The target was a BTB domain-containing protein: MLDYLYRGDYDEHELATEAQRYQDQGPALPKYANAMMHVTANKYAIRGLKDLTEKRLVSNLIHEWNDTNFIQLIQYVYGPRTPANSTLQTIVAQFAARHVSTLREFQSFHEVLKRFPDFMYVFSSEMMERVIQLEKEAL

The starting nanobody, numbered sequentially along its chain: QVQLVESGGGLVQPRGSLRLSCAASGFTISYAFVSWYRQAPGKEREMVSTILPSGSYKNYSDSVKGRFTISRDNAKNTVYLHMNSLKPEDTAVYYCNAFRSRRDPWGQGTQVTVSS

This is the structural model for those sequences.
Amino acid sequence: MLDYLYRGDYDEHELATEAQRYQDQGPALPKYANAMMHVTANKYAIRGLKDLTEKRLVSNLIHEWNDTNFIQLIQYVYGPRTPANSTLQTIVAQFAARHVSTLREFQSFHEVLKRFPDFMYVFSSEMMERVIQLEKEAL
Amino acid sequence: QVQLVESGGGLVQPRGSLRLSCAASGFTISYAFVSWYRQAPGKEREMVSTILPSGSYKNYSDSVKGRFTISRDNAKNTVYLHMNSLKPEDTAVYYCNAFRSRRDPWGQGTQVTVSS
Repeated sequence: MLDYLYRGDYDEHELATEAQRYQDQGPALPKYANAMMHVTANKYAIRGLKDLTEKRLVSNLIHEWNDTNFIQLIQYVYGPRTPANSTLQTIVAQFAARHVSTLREFQSFHEVLKRFPDFMYVFSSEMMERVIQLEKEAL
Repeated sequence: QVQLVESGGGLVQPRGSLRLSCAASGFTISYAFVSWYRQAPGKEREMVSTILPSGSYKNYSDSVKGRFTISRDNAKNTVYLHMNSLKPEDTAVYYCNAFRSRRDPWGQGTQVTVSS
């Protein structure tokens, strides 16, 4: 956060390294850095930092996709540290729907669906909208 | 055959407007993640804007915020980039990509030239 206030930017790798050193509450992998900074920015109402973290998260998910890292990201985004109804929850659910064909092959994804009912609800809503649209196109 | 085709570029005066189109064929754009990128001569390709499915989330690079708007028209299977208040710095080839696979190729793009 100090880097953003001073430079208007932050280093994802430095934040990920710092988060691993303070890793006392579950997984703090490098892929979580943008999500962690988004929660901090939302807590302190830093709109510019919130926007930057959302943009970087979306870019990383598009270009550097990894199913197992993403499944861990779901658990952070729908866990107790992330505010309910955050933009992160919407982004993650849409990426889960995009990658359902490979995610469904992981037992850990099925366990996340069972243990995180808010994720299950948002993800299912996204999948239902896709089914409705596909049915309209088939008519 | 699956493809995205960019169109709508041209020569425009500063402070003018253009609408770029990213038309999909062979797949449904309504559930695609679509990004616009641009590449000026001698520079690397840079992100301009992204729209997620349903249109509930959109983002913009800092250089275009407030001037460009991304939108989706599912009936036409097309994503648009509405460019207003154009500046000479916006001169570039504009590309769209859905990144449906790791090796999703870039199209030919559409040239936007903002002259003085």

Every structure and binding change here was predicted by computation rather than observed.

## Design 1: F99V

We began with F99V in the binder's CDR3, where phenylalanine lay against target I62 and H63 and its backbone hydrogen-bonded to R98. As far as predicted binding went, the mutation was highly detrimental. No reliable pose emerged; perhaps valine was too short to reach that surface.

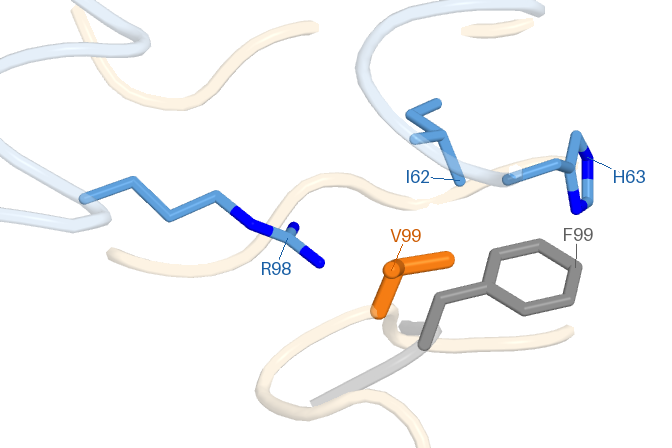
F99V overlaid on the earlier pose near target I62, H63 and R98, with the old side chain gray, the new orange and target residues blue. Throughout, dashed lines are the polar contacts of just the one model drawn; the discussion ignores those that don't recur across predictions.

## Design 2: Y31F, F33Y, L52M

Binder Y31 touched target E129, R130 and Q133; F33 touched Q94, F95 and R98; and L52 touched I91 and Q94. Together, these mutations greatly weakened modelled binding. The binder could not be placed with confidence, and we cannot single out a cause.

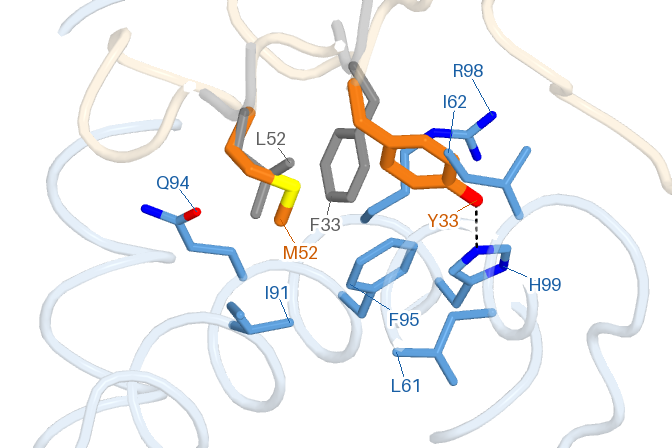
F33Y and L52M near target I91, Q94, F95 and R98.

## Design 3: Y31H, F33V, Y57F

This design changed the same two CDR1 aromatics, plus CDR2's Y57, which rested on target E54, V58, T87 and I91. The variant was predicted to bind worse than the best design so far. Its pose was uncertain, leaving no contacts to explain why.

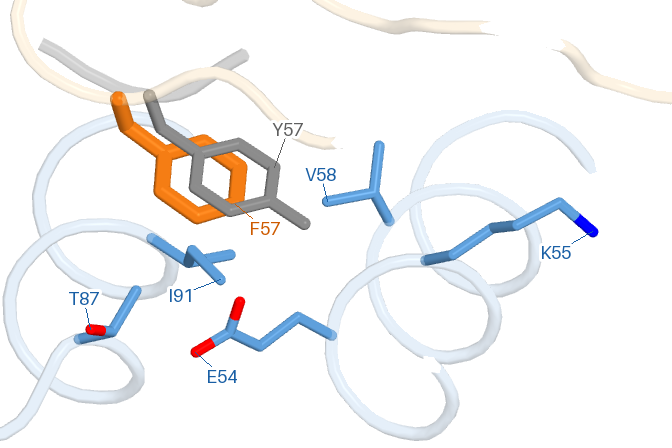
Y57F near target E54, V58, T87 and I91.

## Design 4: Y57R

Here only the tyrosine covering target V58 and I91 changed. The effect on computed binding was strongly detrimental. There was no dependable pose, but charged arginine probably suited that partly hydrophobic patch poorly.

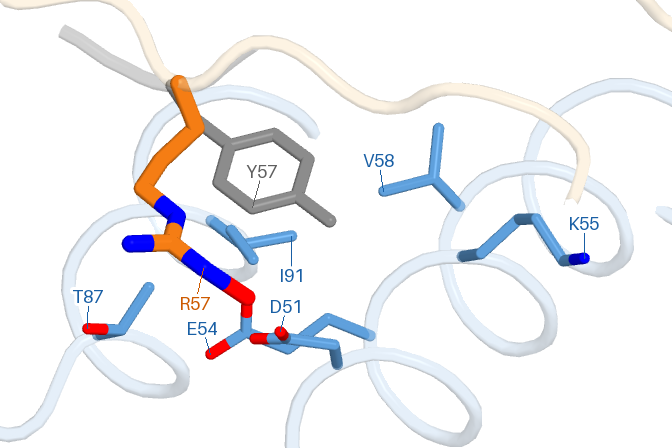
Y57R near target E54, K55, V58 and I91.

## Design 5: Y31S, F33R, L52S, Y57W

These mutations replaced binder side chains touching target R130, F95, I91 and their neighbors. For predicted binding, the combination was very harmful. No convincing pose remained, plausibly because the serines and arginine removed too much nonpolar packing.

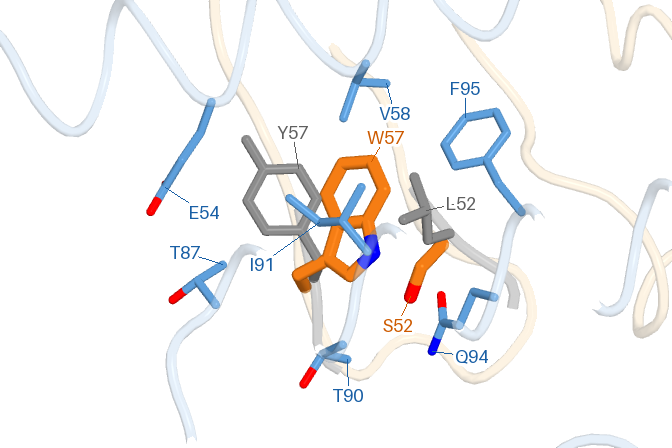
Y57W and L52S overlaid on the earlier pose near target V58, I91 and Q94.

## Design 6: F33D

Aspartate replaced the binder ring lying against target Q94, F95 and R98. This sharply weakened modelled binding. The pose was unresolved; burying a charge beside target F95 may have cost more than R98 could repay.

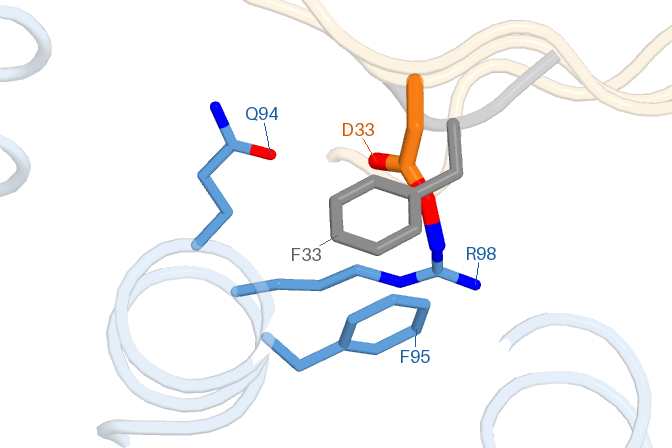
F33D near target Q94, F95 and R98.

## Design 7: Y31F

Now consider removing just the hydroxyl of binder Y31, a residue that hydrogen-bonded to the backbone of target E129. The variant was a far better predicted binder than the best design so far, and was carried forward.

F31 still lay against target R130 and Q133. Binder P53 gained packing with target Q94, while binder M47 and S56 lost contacts. Perhaps the hydroxyl's bond had not repaid the cost of shedding water. In hindsight, design 2's loss pointed to F33Y, L52M or both.

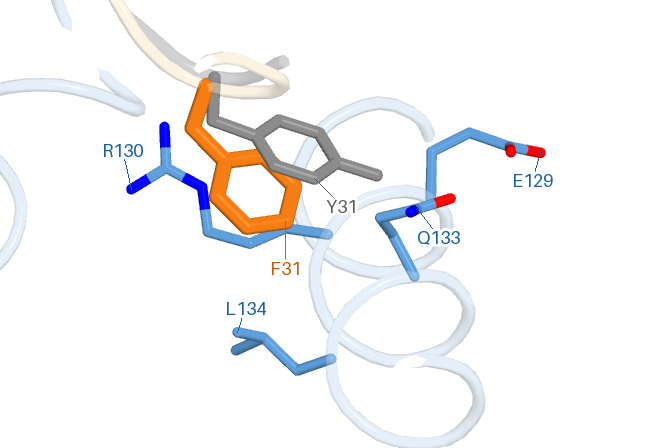
Y31F near target E129, R130 and Q133.

## Design 8: F33I, S54R, F99M

Binder F33 sat against target Q94, F95 and R98, and F99 against I62 and H63, while S54 had no lasting partner. The effect on computed binding was favorable, and all three mutations were kept.

I33 and M99 both settled against target F95 and R98, and R54 formed a salt bridge with target E126. Better nonpolar fit and charge pairing may both have helped, but neither was tested alone.

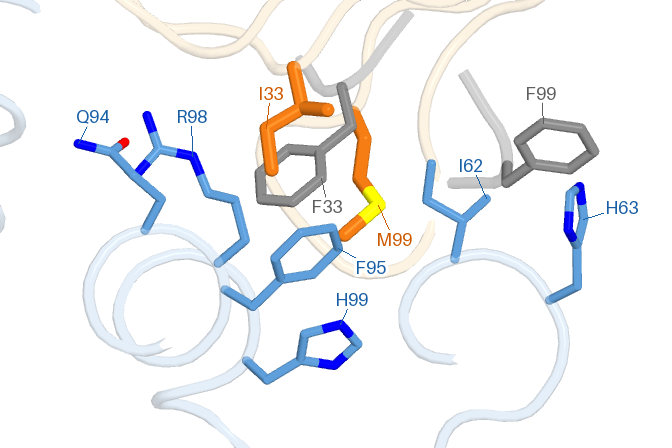
F33I and F99M near target I62, F95 and R98.

## Design 9: P53D

This CDR2 proline leaned on target Q94. As far as predicted binding went, P53D was detrimental. The aspartate kept that contact and paired with target R98, but also approached E126. Repulsion there, or losing proline's rigidity, may have outweighed the salt bridge.

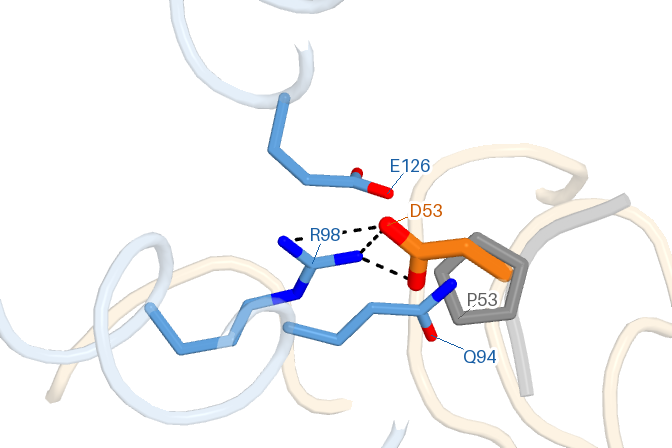
P53D near target Q94, R98 and E126.

## Design 10: A32W

In CDR1, A32 only grazed target R98. Tryptophan here greatly weakened modelled binding. It merely brushed target R98, R130 and E137, while binder F31 and I33 lost contacts with R98, and M99 with F95. Its bulk seemingly disturbed its neighbors for little return.

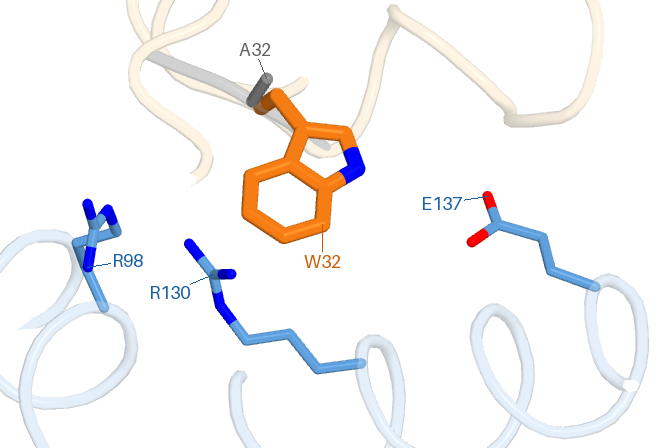
A32W near target R98, R130 and E137.

## Design 11: G55D, R100E, S101I, D104N

Binder R100 paired with target E137 and bonded through its backbone to R130. Binder S101 skimmed R98 and R130, while G55 and D104 made no stable contact. The variant was predicted to bind better than the best design so far, and replaced it.

E100 now formed a salt bridge with target R130, and I101 nestled against target R98, V100 and R130. D55 and N104 still lacked partners, so the new charge pair and packing were the likeliest explanation, though no mutation was isolated.

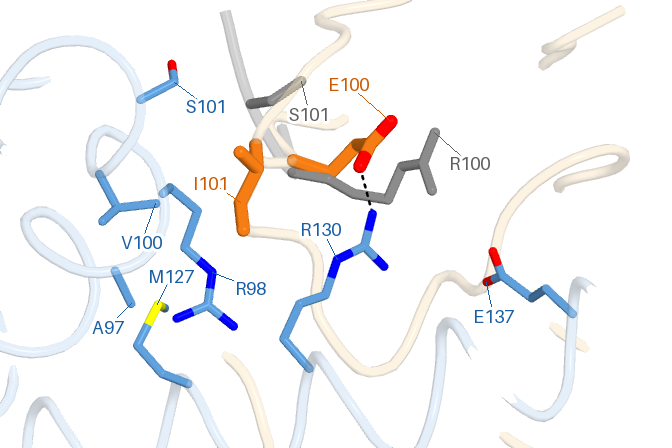
Binder S101I and R100E near target R98, V100, R130 and E137.

## Design 12: F27L, F31Y, L52P, R54P

Binder F27 grazed target E137, F31 touched R98 and R130, L52 touched I91 and Q94, and R54 paired with E126. The combined effect on computed binding was severely detrimental. No trustworthy pose emerged. The prolines may have distorted CDR2, besides removing its salt bridge, and F31Y reversed an earlier gain.

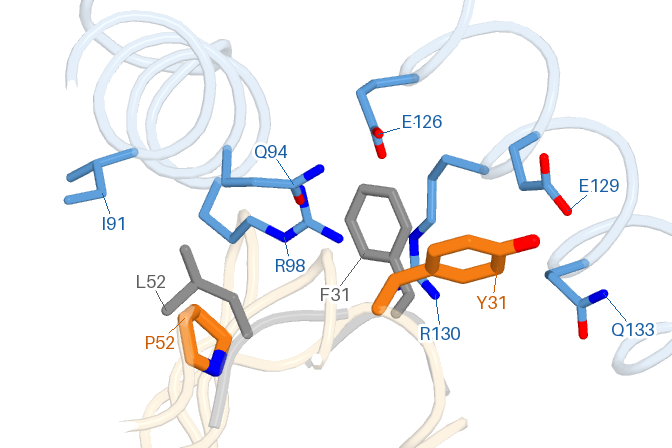
F31Y and L52P overlaid on the earlier pose near target I91, Q94, R98 and R130.

## Design 13: F27D, F31R, T50L, S56T

Alongside binder F27 and F31, this changed T50, which rested on target V58, and S56, which skimmed T90 and Q94. For predicted binding, the set was highly detrimental.

The pose shifted, and binder Y37 lost target H63. Although R31 paired with target E137 and T56 bonded to Q94, D27 sat near E137 and R31 near R130. Those like charges probably contributed.

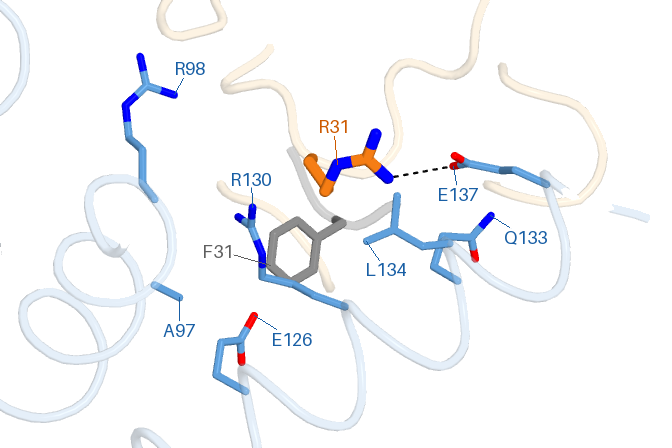
F31R near target R130, L134 and E137.

## Design 14: A32L, T50I, N59Y

Binder A32 now had no steady partner, T50 touched target V58, and N59 brushed K55 and V58. These mutations greatly weakened modelled binding.

I50 reached target I62, and Y59 lay against E54, K55 and V58, yet binder F31 and I33 lost their hold on target R98. The resemblance to A32W suggested crowding at position 32, without proving it.

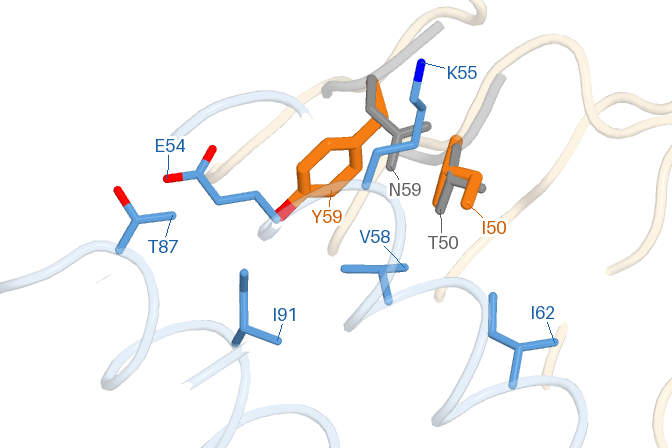
N59Y and T50I near target E54, K55, V58 and I62.

## Design 15: I33D

Binder I33 sat against target F95 and R98. The aspartate variant was a far worse predicted binder than the best design so far. As with F33D, no reliable pose emerged, again suggesting that this site needed nonpolar contact.

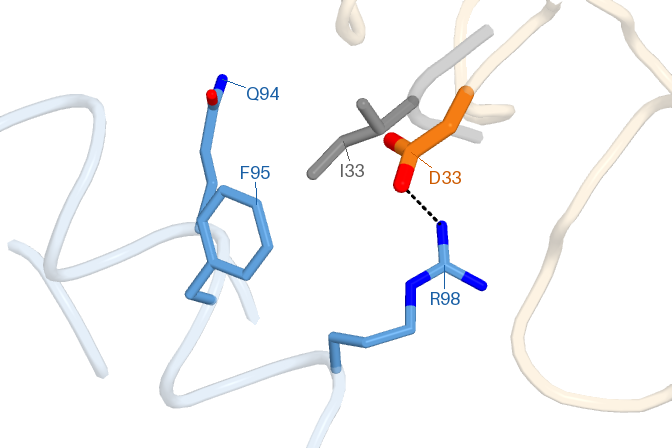
I33D near target Q94, F95 and R98.

## Design 16: F31Y, R54S, E100R, I101F

Binder F31 and I101 both touched target R98 and R130, while R54 and E100 paired with E126 and R130, respectively. The effect on computed binding was detrimental.

Y31 bonded to target E129, but both salt bridges vanished, R100 faced the like-charged R130, and F101 traded target R98 and V100 for L134. Poorer charge matching was one plausible cause.

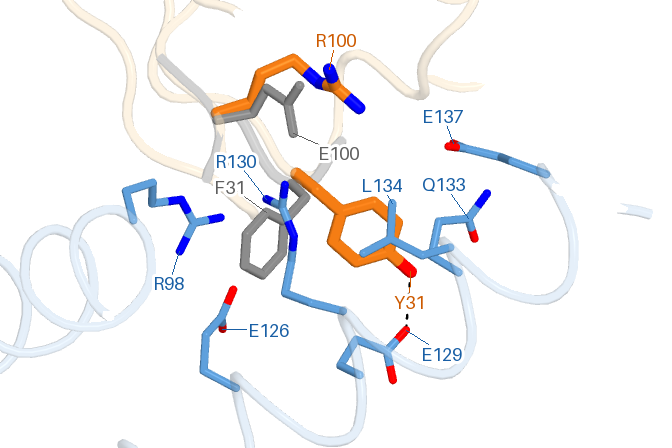
F31Y and E100R near target R98, E129 and R130.

## Design 17: L52N, Y57R, M99T, I101Y

The original binder residues here covered much of the target's nonpolar surface, including V58, I62, I91, F95 and V100. As far as predicted binding went, replacing them was very damaging. The pose was uncertain, but the loss echoed Y57R alone and the short side chain of F99V.

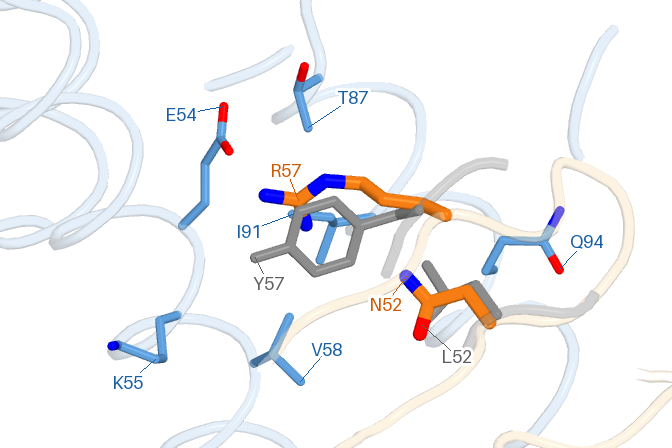
Y57R and L52N overlaid on the earlier pose near target V58, I91 and Q94.

## Design 18: I33T, E100Y, I101W

Binder I33 touched target F95 and R98, E100 paired with R130, and I101 touched R98, V100 and R130. These mutations weakened modelled binding.

Y100 bonded to target E137 and W101 reached M127 and L134, but T33 only grazed I62. The new contacts apparently did not make up for the lost packing and salt bridge.

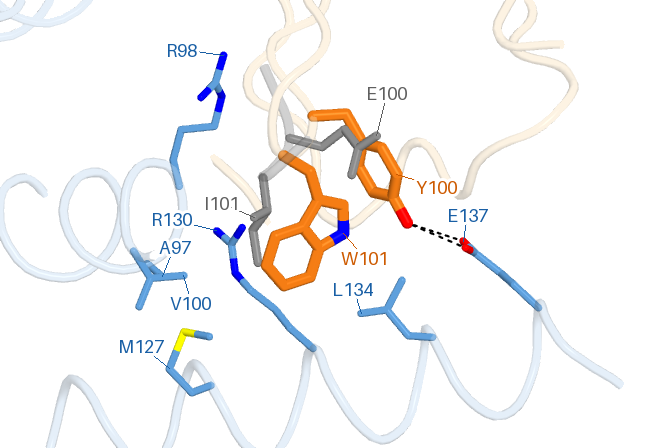
I101W and E100Y near target M127, R130, L134 and E137.

## What the predictions favored

Design 11 was the best overall, with far better predicted binding than the start and a confidently modelled interface. It carried Y31F, F33I, S54R, G55D, F99M, R100E, S101I and D104N.

Its sequence: QVQLVESGGGLVQPRGSLRLSCAASGFTISFAIVSWYRQAPGKEREMVSTILPRDSYKNYSDSVKGRFTISRDNAKNTVYLHMNSLKPEDTAVYYCNAMEIRRNPWGQGTQVTVSS

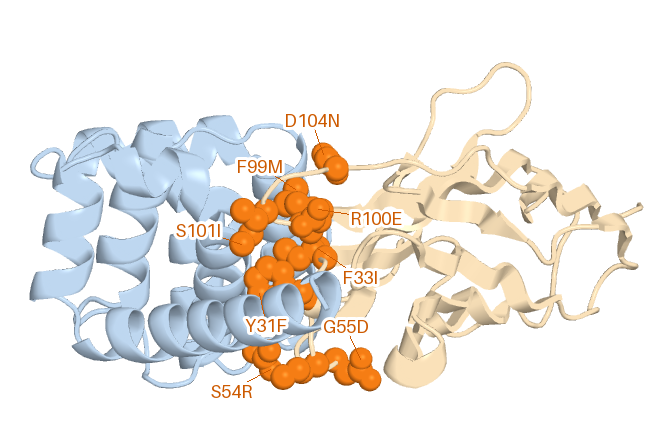
The final complex, with the target pale blue, the binder pale orange and the mutated side chains as orange spheres.

So what did this helical surface want? The predictions favored nonpolar binder side chains around target F95, R98 and R130: phenylalanine at 31, isoleucine at 33 and 101, and methionine at 99. Arginine's long hydrocarbon stem helps explain why such packing suited a charged site. Binder L52 and Y57 covered the patch around target I91, and framework residues Y37, D62 and K65 held target H63, K55 and D51.

They also favored complementary charges, binder R54 facing target E126 and binder E100 facing target R130, although both arrived with other mutations. They disfavored bulk at binder position 32, aspartate at 33 or 53, arginine at 57, short branched residues at 99 and a hydroxyl on the ring at 31. New contacts repeatedly failed to pay when the packing around target R98 was lost.